Target, a YlxR family protein from an unclassified Eggerthella (possibly one domain of it): MEKRTKQRTCIECRKACQKGELIRIVRTPDGQVEYDPSGKANGRGAYLCSLACLEKALQTHKLDKALRMKVNEEDNERIAQEVMSAVLD

Starting nanobody, numbered sequentially along the chain: QVQLVESGGGLVQPGGSLRLSCAASGFTIGDYVMSWVRQAPGEGFEWVSSIFRDGWTIDGDSAKGRFTTSRDDAKNTLYLQMSNLQPEDTGVYYCATNNDKSFADLDLSWGQGTQVTVSS

Co-folded model of the target and the binder:
């Protein structure tokens, strides 16, 4: 018996949520950082439970630690753009 | 009760400028991510820009370099300063926010929208 509902912890608030309720940011094998709306992209993932948590994590550079890479301000802007565009879709 | 009221739209010539306003009541806009969204005739919605609670703004591709999003917390009002307007910017402009902190929910309120028309 294993859990079929995957849970992940938000890197900002530490709340455990079902994976489908979370924003996934991924470090791809090529070393790029991007928003992963599918949840299936290859690479190391970091999860955030809300826009408020995304905002604070970007401001405080928590993605750097979670993804083990430097995440610069151009990356932050692109991530936020990708997330906001997806909310309307 | 939550209410958003957009204003400031109008008819302008290409290259012109407009400032849109979104007056909010029933909640404090500084506690939420606030967004501008637009819809051209016969098309879907396009995200224009957002301002985060700390004042950080992000712009969609259509707004970069031309539009500035700001808010006045004392007046509980969101603004969109548009410059160098082109016919492609024609549409109805809405402000929007989420009802709670959930990622998937920008449905707190959409105002009635304000019409922007750019034509010679």
């Amino acid at each position: 018996m294993e859990k079929r509902t995957k849970q992940r912890t938000c890197i900002e608030c530490r709340k455990a949520c079902q994976k489908g309720e979370l924003i996934r940011i991924v470090r791809t094998p090529d070393g790029q950082v991007e928003y992963d709306p599918s949840g299936k992209a290859n690479g190391r993932g970091a999860y955030l439970c809300s826009l408020a948590c995304l905002e604070k994590a970007l401001q405080t550079h928590k993605l750097d630690k979670a993804l083990r890479m430097k995440v610069n301000e151009e990356d932050n802007e692109r991530i936020a753009q990708e997330v906001m565009s997806a909310v309307l879709d | 009760q939550v209410q958003l009221v957009e204003s400031g739209g109008g008819l302008v010539q290409p290259g012109g400028s407009l400032r849109l306003s979104c007056a909010a009541s029933g909640f404090t806009i500084g506690d939420y991510v606030m967004s501008w969204v637009r819809q051209a005739p016969g098309e879907g919605f396009e995200w224009v820009s957002s301002i985060f609670r700390d004042g950080w703004t992000i712009d969609g591709d259509s707004a970069k370099g031309r539009f500035t999003t700001s808010r006045d917390d004392a007046k509980n009002t969101l603004y969109l300063q548009m410059s160098n307007l082109q016919p492609e910017d024609t549409g109805v402009y809405y402000c929007a926010t989420n009802n709670d902190k959930s990622f998937a929910d920008l449905d707190l309120s959409w105002g009635q929208g304000t019409q922007v028309t750019v034509s010679s």

The site is mostly helical, taking in target L51 to Q59 and A80 to L88, with target I23 on a nearby strand. The nanobody meets it through CDR2, CDR3 and framework residues V37 and W47. Target residues are marked as such, and all others are the binder's. Structures and outcomes here are all computed, so every statement about binding is a prediction.

The first mutant swaps D to R at position 54 in CDR2. D54 hydrogen-bonds to target Q59 and, through the backbone, to target E55, whose negative charge lies close to its own. If tested, this mutant should come out ahead of the starting design, and it becomes the current lead. R54 keeps the backbone bond and rests against target E55, although R53 loses its salt bridge there. Relief of charge repulsion is the likely benefit.

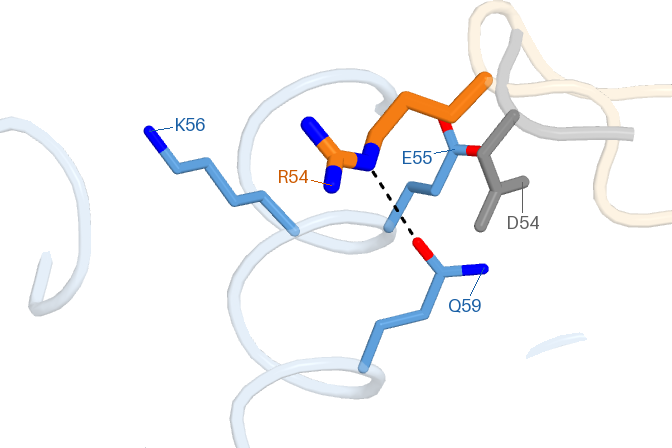
D to R at position 54 beside target E55, K56 and Q59, with the old side chain gray, the new one orange and the target blue. These views use one predicted model apiece and draw its polar contacts as dashes; the text follows the consensus of the predictions, so the two can differ.

Next come R to H at position 54 and F to I at position 103. In CDR3, F103 touches target I23 and shares a backbone hydrogen bond with target C49. The pair is predicted to leave the binder less able to bind. H54 hydrogen-bonds to target E55 and Q59, but I103 loses hold of the target, making it the likelier culprit.

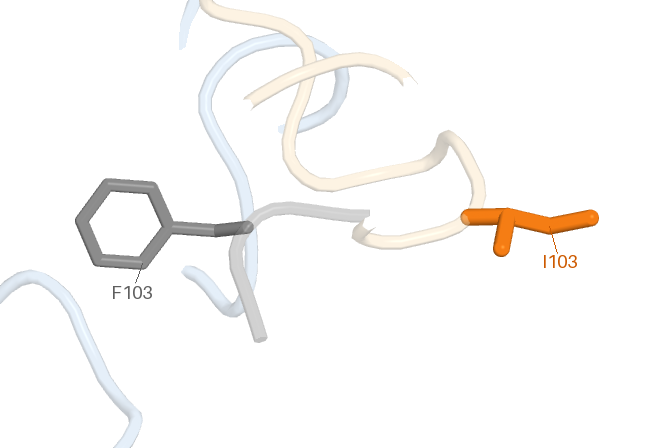
F to I at position 103, with the old binder overlaid on the new pose and no target residue near enough to draw.

Swapping L to G at position 108 removes a CDR3 side chain that leans on target L88. This is likely a wash, so the lead stays. G108 makes no lasting contact, and A104 and L106 also lose contacts, which suggests that this edge of the interface is forgiving.

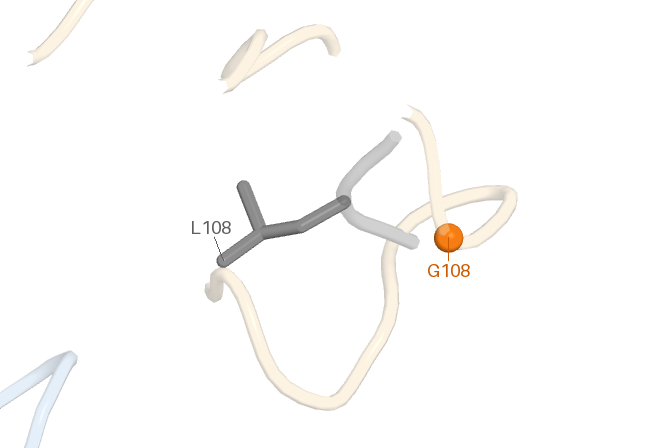
L to G at position 108, with the old binder overlaid on the new pose and no target residue in drawing range.

The next mutant combines R to L at position 54, K to Q at 101 and F to P at 103. R54 lies against target E55, K101 grazes target S50, and F103 meets target I23 and C49. Against the current lead, its predicted hold is neither firmer nor looser. L54 keeps the arginine's contacts, and Q101 remains peripheral. P103 loses the backbone bond but touches target I23 and V83, so nonpolar contact may compensate.

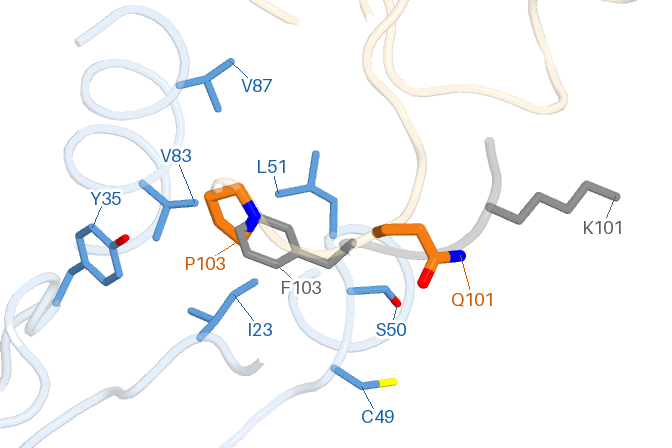
F to P at position 103 and K to Q at 101 near target I23, C49, S50 and V83, with the old binder overlaid on the new pose.

Another mutant swaps S to W at position 50, R to K at 53, W to F at 56 and A to H at 104. The old residues touch, in order, target M84, A52 and E55, a patch from L58 to A80, and E21. Predicted binding is severely impaired, and no reliable complex emerges. Tryptophan may be too bulky beside target M84, but no swap is isolated.

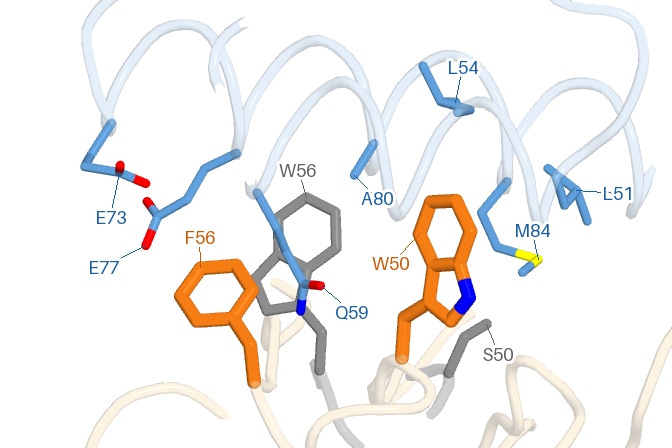
W to F at position 56 and S to W at 50, with target L51, E77, A80 and M84.

I to V at position 58 is paired with D to E at position 100. I58 touches target E77, A80 and Q81, while D100 has no regular partner. If tested, the pair should beat the current lead, and both swaps are carried forward. V58 retains target A80 and Q81. E100 reaches target S50 and L51 and hydrogen-bonds to the latter's backbone. Its extra methylene plausibly brings the carboxylate within range, though the valine may also contribute.

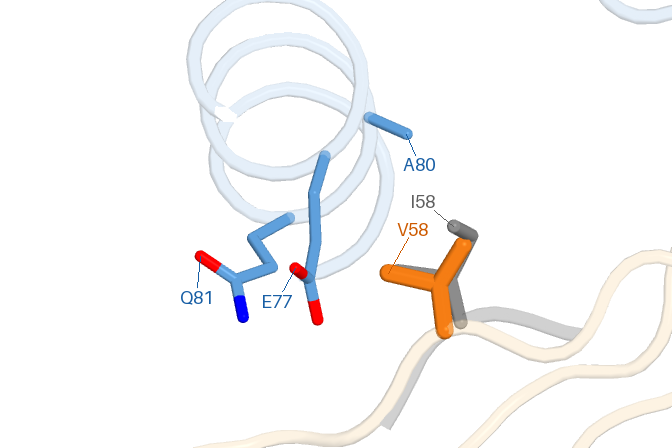
I to V at position 58, with target E77, A80 and Q81.

Next are T to S at position 28, W to L at 56 and T to I at 57. Neither threonine engages the target, whereas W56 spans target L58, N76, E77 and A80. The mutant is expected to bind just as well as the current lead, which stays. L56 gives up that patch for side-chain and backbone contact with target E55, and G55 adds another backbone bond there. These gains may offset the lost ring contacts.

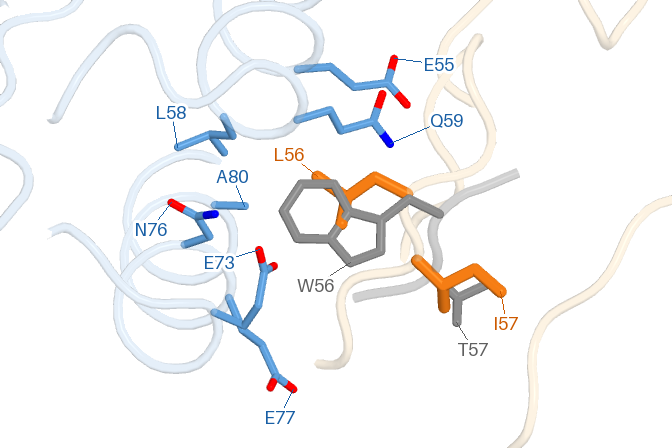
W to L at position 56 and T to I at 57, with target E55, L58, N76, E77 and A80.

T to S at position 28 returns with N to L at 98 and L to I at 108. T28 is off the interface, N98 touches target L51, and L108 touches target L88. The set is likely an improvement and becomes the current lead. L98, I108 and W110 all meet target L88, and E100 gains a bond to the backbone of target A52. Leucine probably suits this greasy surface better than a polar amide, although the swaps share the credit.

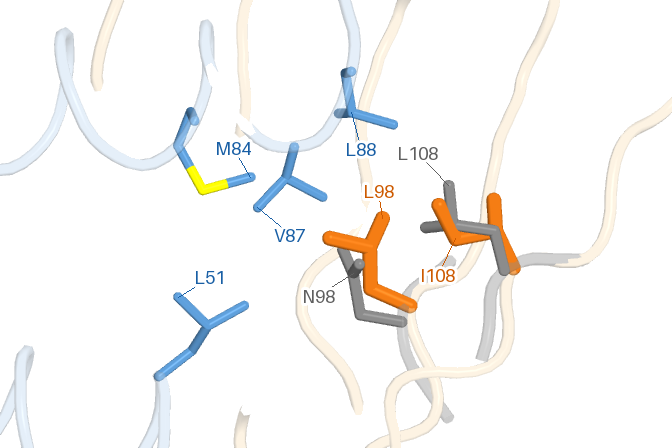
N to L at position 98 and L to I at 108, with target L51, M84, V87 and L88.

The following mutant swaps S to K at position 35, F to Y at 52, R to Y at 54 and W to R at 56. S35 skims target M84 and L88, F52 touches target E55 and M84, R54 meets target E55, and W56 covers its patch around target A80. The predicted hold is far looser than the current lead's, with no dependable binding geometry. Burying new charges near nonpolar side chains is one possible cause.

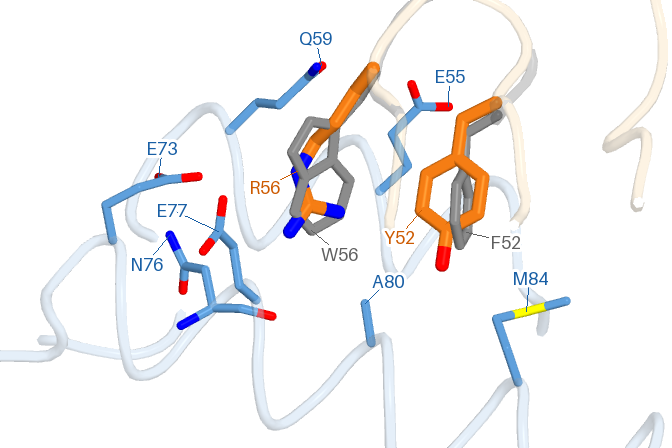
W to R at position 56 and F to Y at 52, overlaid on the earlier pose near target E55, E77, A80 and M84.

Another set is S to R at position 35, G to D at 55, W to R at 56 and F to L at 103. S35 and W56 sit as before, G55 grazes target E55, and F103 now meets target I23, C49, L51, V83 and V87. Predicted binding is badly impaired, again without a trustworthy pose. This mutant and the previous one share positive charges at 35 and 56, casting suspicion on both. D55 could also repel target E55.

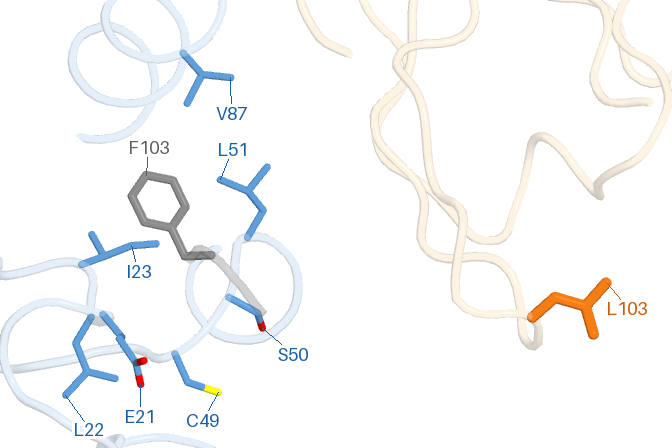
F to L at position 103, overlaid on the earlier pose near target I23, C49, L51 and V87.

Next come D to N at position 59, L to I at 98, A to L at 104 and L to V at 106. These residues contact target Q81, L88, E21 and V87, respectively. If tested, the mutant should fall behind the current lead. N59 keeps its backbone bond, and I98 and L104 add contacts, but the shorter V106 no longer reaches the target. That loss may matter, yet L106 let go earlier without evident cost, so the cause is unclear.

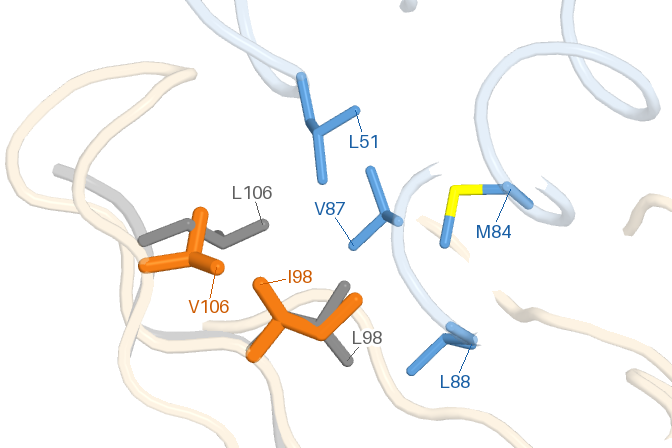
L to I at position 98 and L to V at 106, with target L51, M84, V87 and L88.

G to K at position 55 and W to L at 56 are joined by F to Y at 103 and A to R at 104. G55 lies near target E55, W56 covers target L58 and A80, F103 occupies its nonpolar patch, and A104 touches target E21. The mutant is predicted to bind less well than the current lead. K55 and L56 make backbone bonds to target E55, and R104 bonds to target G20. Y103 hydrogen-bonds to target Y35 but loses target C49, L51 and V83, perhaps because the hydroxyl repositions its ring.

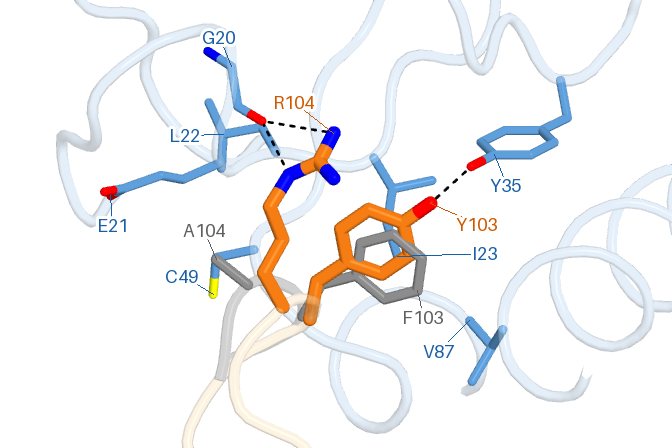
F to Y at position 103 and A to R at 104, with target G20, E21, I23, Y35 and C49.

The next swaps are F to M at position 52, V to P at 58 and A to G at 104. F52 touches target E55 and M84, V58 touches target A80 and Q81, and A104 touches target E21. Together they are likely a setback. M52 keeps both partners, but P58 loses target Q81, D59 loses its backbone bond there, and G104 makes only slight contact. Proline may distort this stretch of CDR2.

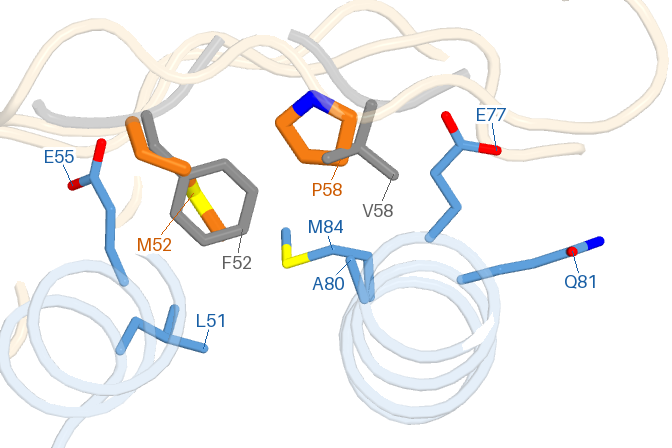
F to M at position 52 and V to P at 58, with target E55, A80, Q81 and M84.

V to I at position 33 and R to P at 53 accompany W to L at 56 and T to I at 57. In CDR1, V33 touches target L51. R53 meets target A52 and E55, W56 covers its usual patch, and T57 is off the interface. The predicted hold is firmer, and this becomes the current lead. I33 and F52 both meet target L51, G55 and L56 make backbone bonds to target E55, and P53 hardly contacts the target. The swaps at 56 and 57 were part of a neutral mutant earlier, so fuller packing by I33 or loop stiffening by P53 may make the difference.

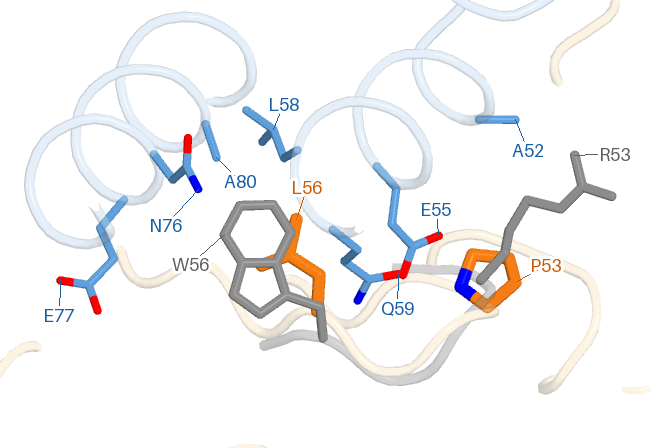
W to L at position 56 and R to P at 53, with target A52, E55, L58 and A80.

R to L at position 54 is then tried alone. R54 now lies against target E55 and the like-charged K56, and hydrogen-bonds to target Q59. Predicted binding is preserved, and the lead stays. L54 keeps the packing and the backbone bond to target E55, suggesting that a positive charge is unnecessary here.

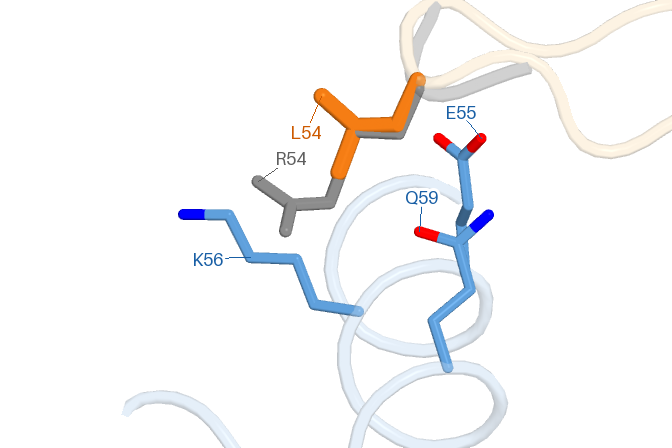
R to L at position 54, with target E55, K56 and Q59.

Swapping G to S at position 55 alters a residue that bonds to target E55 through the backbone. If tested, it should finish level with the current lead and is not kept. S55 retains that bond, and R54 gains a backbone bond to target Q59. A small side chain seems to fit.

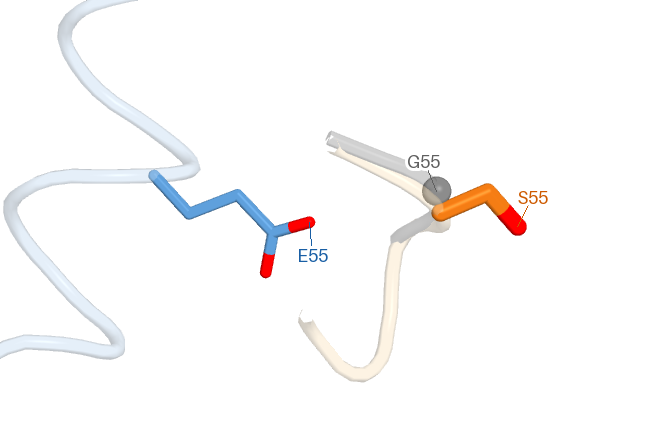
G to S at position 55, with target E55.

R to D at position 54 is paired with I to M at 108. R54 contacts target E55, K56 and Q59, while I108 only brushes target L88. The pair is expected to weaken binding. M108 gains contact with target L88, but D54 loses target K56 and Q59 and again puts a negative charge beside target E55. Repulsion is the likely cause, consistent with the first mutant.

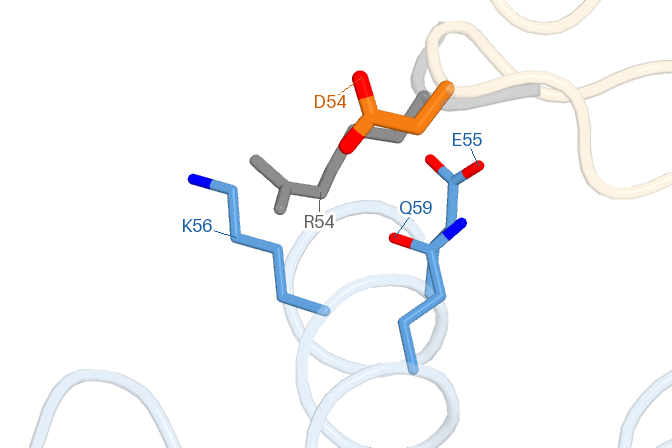
R to D at position 54, with target E55, K56 and Q59.

F to H at position 52 comes with F to W at 103. F52 touches target L51, E55 and M84, and F103 meets target I23, C49, L51 and V87. This is likely a setback. W103 keeps its contacts and adds target L22 and V83, but H52 and L106 lose target L51, and L98 loses target L88. The polar histidine may cover the target poorly, or the larger tryptophan may displace its neighbors.

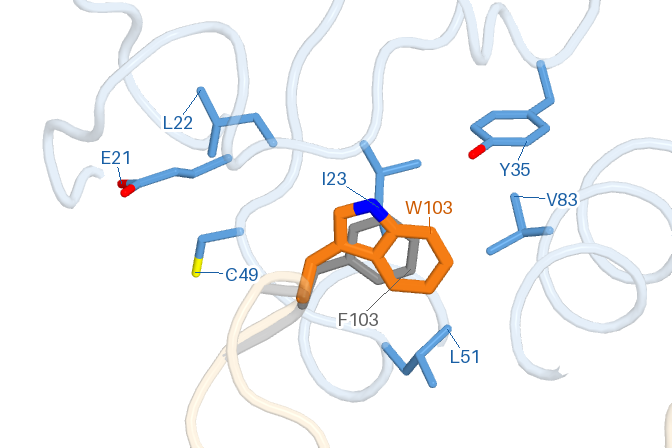
F to W at position 103, with target L22, I23, C49, L51 and V83.

The best design overall is the lead that introduced I33 and P53, which also carries S28, R54, L56, I57, V58, L98, E100 and I108. It is predicted to bind far better than the start, with a confidently modeled interface.

Final sequence: QVQLVESGGGLVQPGGSLRLSCAASGFSIGDYIMSWVRQAPGEGFEWVSSIFPRGLIVDGDSAKGRFTTSRDDAKNTLYLQMSNLQPEDTGVYYCATLNEKSFADLDISWGQGTQVTVSS

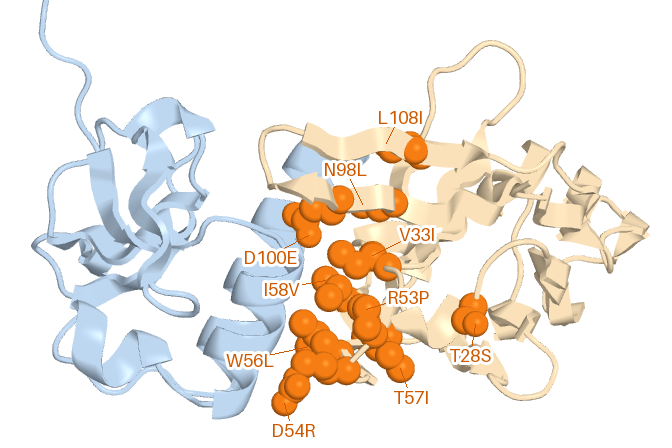
The whole final complex, with the target pale blue, the binder pale orange and the side chains that differ from the start as orange spheres.

For this target, the predictions favor nonpolar cover over target I23, L51, M84, V87 and L88, supplied by binder I33, W47, F52, L98, F103 and L106. Phenylalanine is the best-supported choice at 52 and 103, though alternatives were only tried alongside other swaps. Polar anchoring comes from E100, which reaches the backbone of target L51 and A52, from the backbone bond between F103 and target C49, and from the backbone of positions 54 to 56 at target E55. Position 54 accepts arginine or leucine, 55 glycine or serine, and 56 leucine in place of tryptophan, while valine suits 58 and position 108 appears undemanding.

The predictions disfavor aspartate at 54, beside target E55. More tentatively, since the evidence comes from combined swaps, they argue against positive charges at 35 and 56, a bulky residue at 50 and proline at 58.